# A minibinder interface on Csm2

The target was Csm2, a bacterial protein that forms a small subunit of type III-A CRISPR complexes. Its site was a largely helical surface, rich in lysines, with exposed hydrophobic side chains and an adjoining loop.

Target sequence: MGYFDSSGNIRTELLDGDAKKIAETFVKINPRTNKTDRNTGRTLSSAQLRRFFGEFRQLEKKVNLMGFEKVKPLIKMVKSKASYAANPSNPKIPSSFRTFLTANVDEINGEKDFEAFMLHFEAVVGFFYGIPGVSNR

Starting 66-residue binder: NNEEEEEQEEFVEEVFPKMEEILYKNADEEPEVILKKLEEKLEELKSQMTPKDYKMLQKVAKDIFQ

The predicted pose of the binder on its target:
């Protein structure tokens, strides 16, 4: 299991060090200005982060209403949306974020995985907003 | 924020919710039935998208049950 230690608890690094490292991959520095590169193919925008996090929040509610197995295809579809948004010709999100979403969706095989993912992603979101230069005004 | 280049992306973005509605409304059906409904919907919309996008969406429909 990708989210749990041998005792069945969520791996604590997913809520701390690993989440921070992942969030940092979503931000690139423009070497010419030494400031955050605002190109959406290089740095994840707050709007796109809220979009994808929000989609999983809605799916979490659907799991509570319908059960995980009925929602699993909808969860899988978010992977496809991320791949489309990361189109190399005109990317709306950086490939690092597409890779994060894809890898995690591939690890979600049961309700407990999805619960762990949401805690992990929440931690990633928290660290992302702590990075200088990522907020839109 | 409007981009003239986003017309094709805008239509594919409209197709995702239509596919999701089919998945949601038919959640109690067998996967084979749901896939058939997804494929029929994509055929209805085929003329409104590029061949590349149509092929990509057909693959999406098949992959979500794997």

Every structure and effect described here came from a computer model's predictions, not from measurement.

The binder met the site mainly through helices 1 and 3, with its Phe16 lying against the target's Met77, Lys81 and Tyr84. Each mutant was built from the best binder so far, called the working design, and compared with it.

## Around the target's Tyr84 and Lys70

The first mutant changed methionine 56 to glutamine in helix 3, where the methionine rested against the target's Tyr84. In the prediction, it underperformed the working design. Glutamine only grazed the ring, probably because a polar amide suited the aromatic surface less than methionine did.

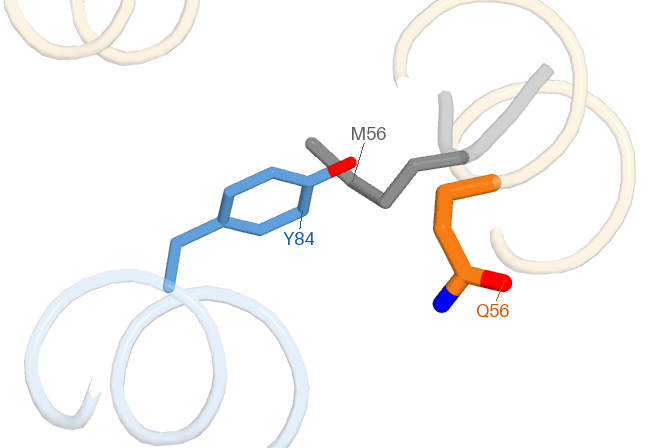
Methionine 56 to glutamine beside the target's Tyr84, with the old side chain gray, the new one orange and the target blue. Throughout, dashed lines are the polar contacts of just the one model drawn; the discussion ignores those that don't recur across predictions.

In helix 1, glutamine 8, which just brushed the target's Tyr84, went to leucine. Given this mutation, the model expected diminished binding. Leucine found no lasting contact, so it may have added exposed hydrophobic surface for no return.

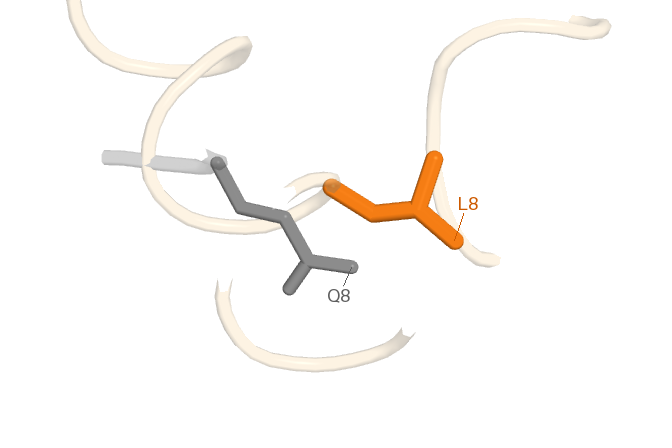
Glutamine 8 to leucine, with no target residue close enough to draw.

Alanine 27 to lysine altered a loop residue nestled against the target's Lys70. This mutant was predicted to be much the weaker binder. The model could not place it reliably, plausibly because a long, positive side chain crowded and repelled Lys70.

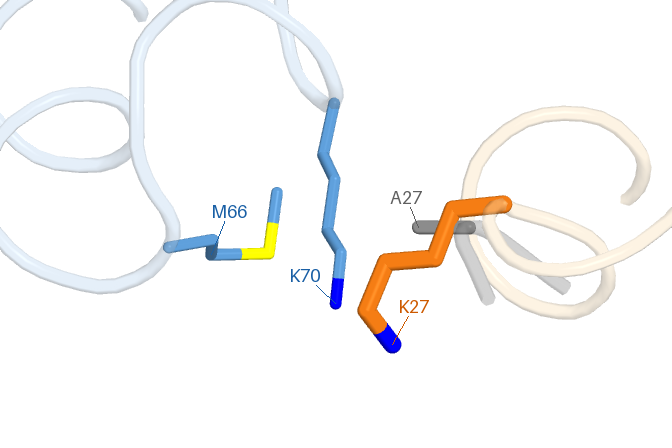
Alanine 27 to lysine, with the target's Met66 and Lys70.

Glutamine 8 to serine revisited the glancing contact with the target's Tyr84. Swapped into the working design, it hardly altered predicted binding and was not kept. Serine also skimmed the ring, and the binder's Asp53 gained a hydrogen bond to it. A small polar residue apparently sufficed here.

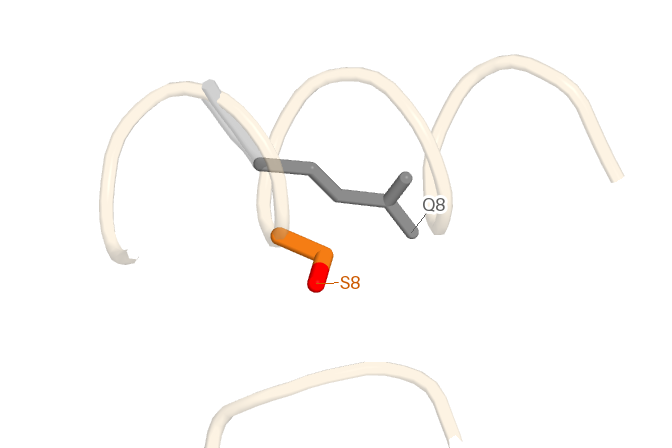
Glutamine 8 to serine, with no target residue in drawing range.

## Helix 3 and the target's Pro73

Phenylalanine 65 to alanine shortened a side chain that covered the target's Pro73. The mutant's computed standing fell below the working design's. Alanine lost that contact, and the binder's Ile64 left the target's Lys76. A new backbone hydrogen bond between the binder's Asp63 and Lys76 seemingly could not repay the lost packing.

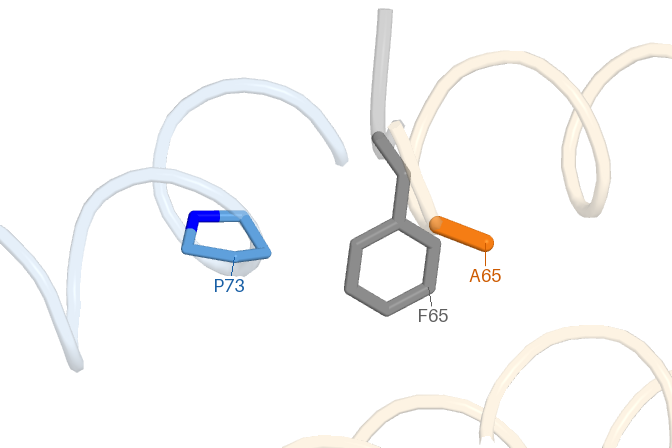
Phenylalanine 65 to alanine, with the target's Pro73.

Next door, isoleucine 64, which sat against the target's Lys76 and Met77, became valine. The model expected improved binding, and this mutant became the working design. Valine kept both partners and added the target's Pro73, suggesting that a slightly smaller hydrophobic group fitted more snugly.

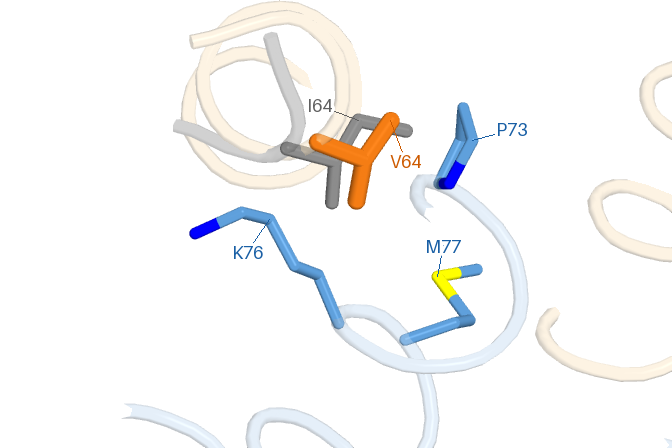
Isoleucine 64 to valine, with the target's Pro73, Lys76 and Met77.

Valine 64 to aspartate then put a charge among those three target residues. The mutant was a far weaker binder in the model, which found no dependable arrangement for the complex. Despite the nearby lysine, burying a carboxylate against proline and methionine was probably too costly.

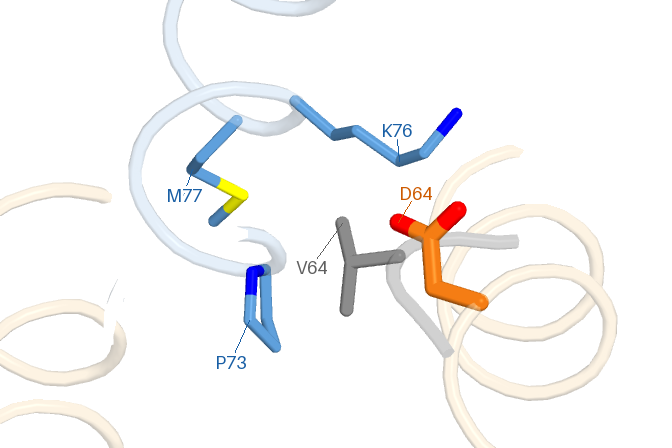
Valine 64 to aspartate, laid onto the earlier design's pose, with the target's Pro73, Lys76 and Met77.

## The margins and the target's Ser80

One mutant combined proline 31 to valine, in helix 2, with threonine 50 to serine, in a loop. Neither original residue held a steady target contact. Together they boosted predicted binding, and both were carried forward. The new residues also stayed off the target, although the binder's Glu9 regained a hydrogen bond to the target's Asn90 seen in the starting design. The contacts did not clearly explain the gain, and neither mutation could be credited alone.

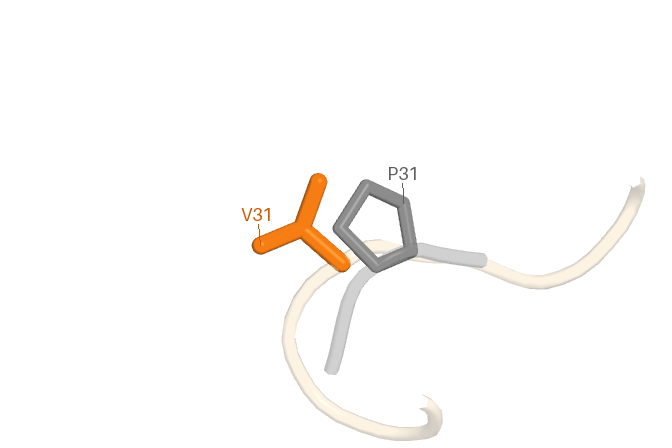
Proline 31 to valine, with no target residue near enough to show.

Glutamate 9 to histidine replaced the helix 1 residue making that bond to the target's Asn90. In the prediction, the mutant roughly matched the working design, which stayed in place. Histidine had no stable partner, so the bond appeared dispensable.

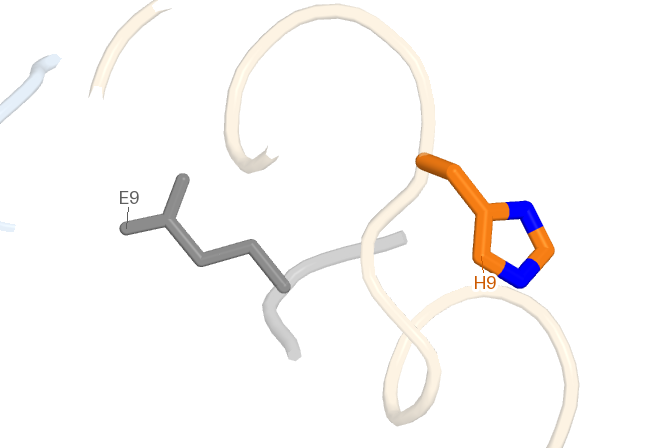
Glutamate 9 to histidine, with the old binder laid onto the new pose and no target residue close enough to draw.

In helix 3, valine 60 touched the target's Met77 and Ser80 and was changed to threonine. The model expected better binding, making this the new working design. Threonine, shaped much like valine, kept both contacts and hydrogen-bonded to Ser80, the likely source of the gain. The binder's Asp53 also bonded to the target's Tyr84, though that bond had accompanied no improvement in the Ser8 mutant.

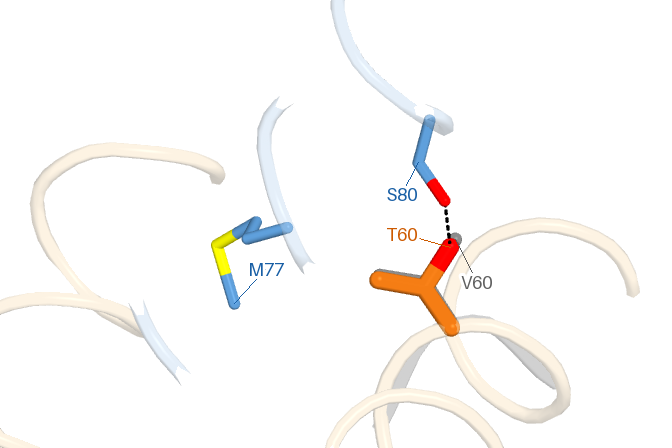
Valine 60 to threonine, with the target's Met77 and Ser80.

## Along helix 1

Glutamate 13 to asparagine replaced a residue that formed a salt bridge with the target's Arg51 and leaned on its Tyr84. The mutant was predicted to be neither appreciably stronger nor weaker, and was set aside. Asparagine still met Tyr84, but the salt bridge and the bond from the binder's Asp53 disappeared, suggesting that neither was essential.

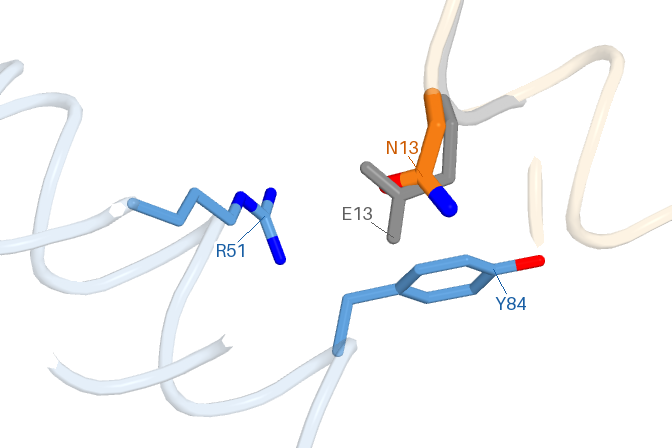
Glutamate 13 to asparagine, with the target's Arg51 and Tyr84.

Glutamate 20 to valine came together with tyrosine 24 to asparagine. The glutamate had lain against the target's Leu74, Met77 and Lys81, salt-bridging to the last despite the like charge of the target's Glu55 nearby. The tyrosine had covered the target's Lys62 and Met66. The pair severely impaired predicted binding. Valine retained only Leu74, while asparagine scarcely reached Lys62 and Leu74. Lost packing and the lost salt bridge were plausible causes, but the two mutations' shares were unknown.

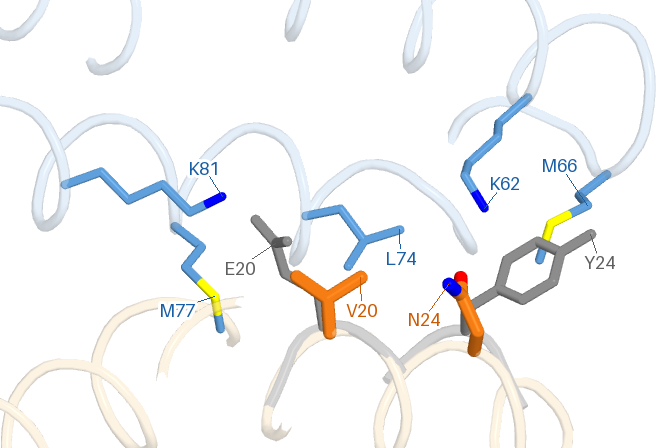
Glutamate 20 to valine and tyrosine 24 to asparagine, with the target's Lys62, Met66, Leu74, Met77 and Lys81.

Another mutant paired glutamate 9 to alanine with valine 12 to arginine. In the working design, the glutamate bonded to the target's Asn90 and Lys92, and the valine abutted its Tyr84. The mutant's computed standing dropped far below the working design's. Alanine made no steady contact, arginine sat near the target's positively charged Arg51, and the binder's Glu13 slipped off Tyr84. Since position 9 had tolerated histidine, the arginine was the likelier culprit, though it was never tested alone.

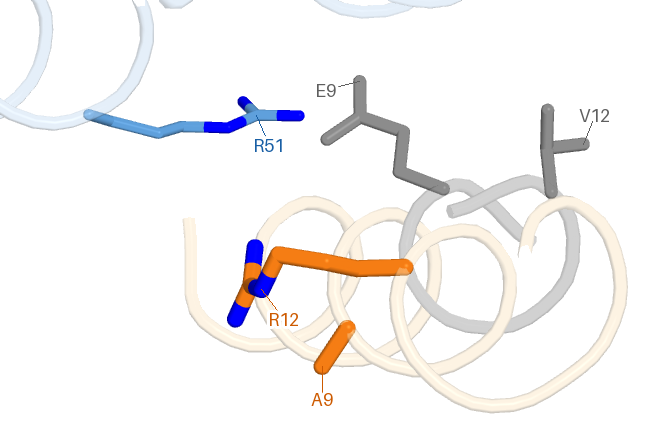
Glutamate 9 to alanine and valine 12 to arginine, with the old binder laid onto the new pose and the target's Arg51 shown.

Glutamate 21 to lysine reversed the charge of a residue with no persistent target contact. The model expected reduced binding. Lysine had no such contact either, so direct interactions offered no explanation, though added positive charge may have suited this lysine-rich site poorly.

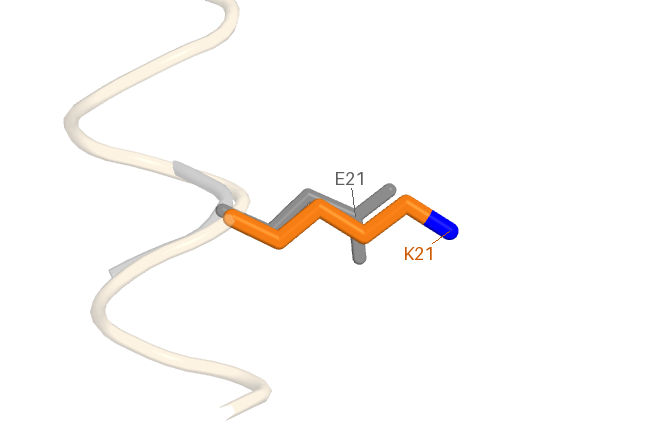
Glutamate 21 to lysine, with no target residue in drawing range.

Glutamate 5 to leucine changed another residue without a regular partner on the target. The mutant was predicted to bind about as well as the working design and was not adopted. Leucine also stayed clear, consistent with a position outside the interface.

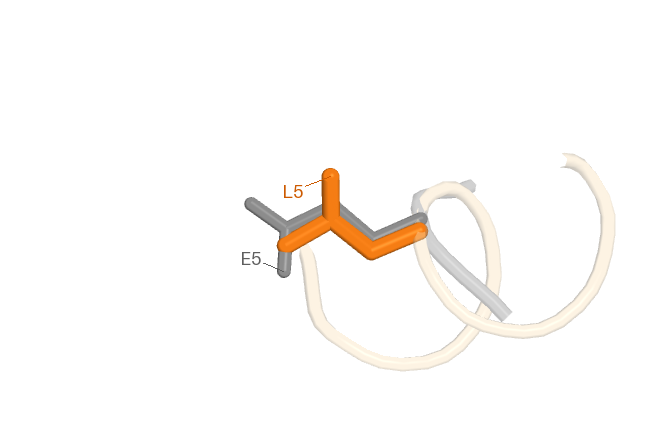
Glutamate 5 to leucine, with no target residue near enough to show.

Glutamine 8 to threonine was combined with glutamate 13 to tryptophan. The glutamine had grazed the target's Tyr84, while the glutamate had engaged both that ring and the target's Arg51. Swapped into the working design, the pair impaired predicted binding. Threonine lay against the target's Tyr84 and Lys92, and tryptophan met its Arg51 and Phe52 and hydrogen-bonded to its Gln48. The binder's Glu9 picked up Gln48 and Arg51, and its Phe11 reached Tyr84. These new contacts may have reflected a shifted, less favorable fit, which could not be assigned to either mutation.

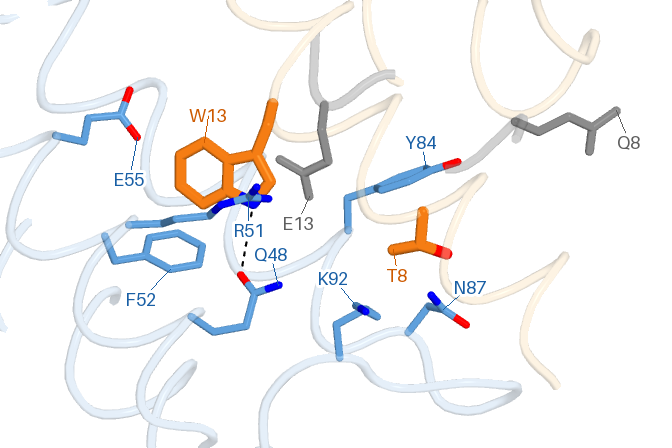
Glutamate 13 to tryptophan and glutamine 8 to threonine, with the old binder laid onto the new pose and target residues including Gln48, Arg51, Phe52, Tyr84 and Lys92.

## The interface as a whole

The best design carried isoleucine 64 to valine, proline 31 to valine, threonine 50 to serine and valine 60 to threonine. It was predicted to bind far better than the starting design, with a confidently modelled interface.

Final sequence: NNEEEEEQEEFVEEVFPKMEEILYKNADEEVEVILKKLEEKLEELKSQMSPKDYKMLQKTAKDVFQ

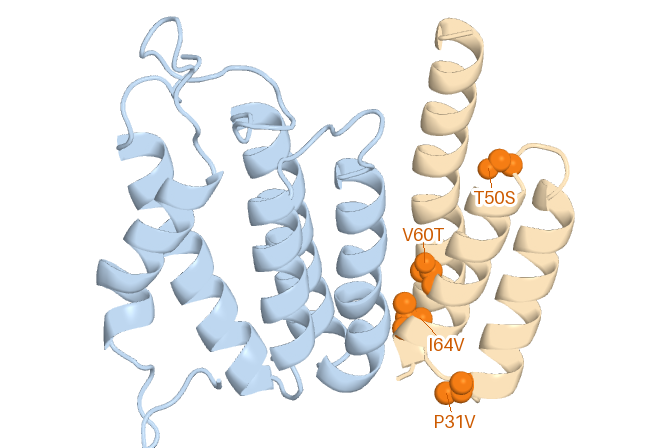
The final complex, with the target pale blue, the binder pale orange and side chains that differ from the start as orange spheres.

The predictions favored hydrophobic cover for the target's Pro73, Met77 and Tyr84. On the binder, that meant a compact valine at 64, an aromatic ring at 65, methionine at 56 and probably valine at 12. The binder's Phe16, Met19 and Leu23 completed this surface but were never varied. Threonine at 60 supplied both packing and a hydrogen bond to the target's Ser80.

The model also favored keeping the binder's Glu20 and Tyr24, at least as a pair, against the target's Lys81, Lys62 and Met66, and a small residue at 27 beside the target's Lys70. Binder positions 5, 8, 9 and 13 each tolerated a replacement, though not always a bulky hydrophobic one. The predictions argued against shrinking the large contact residues, burying a charge at 64, and adding positive charge at 21, 27 and probably 12.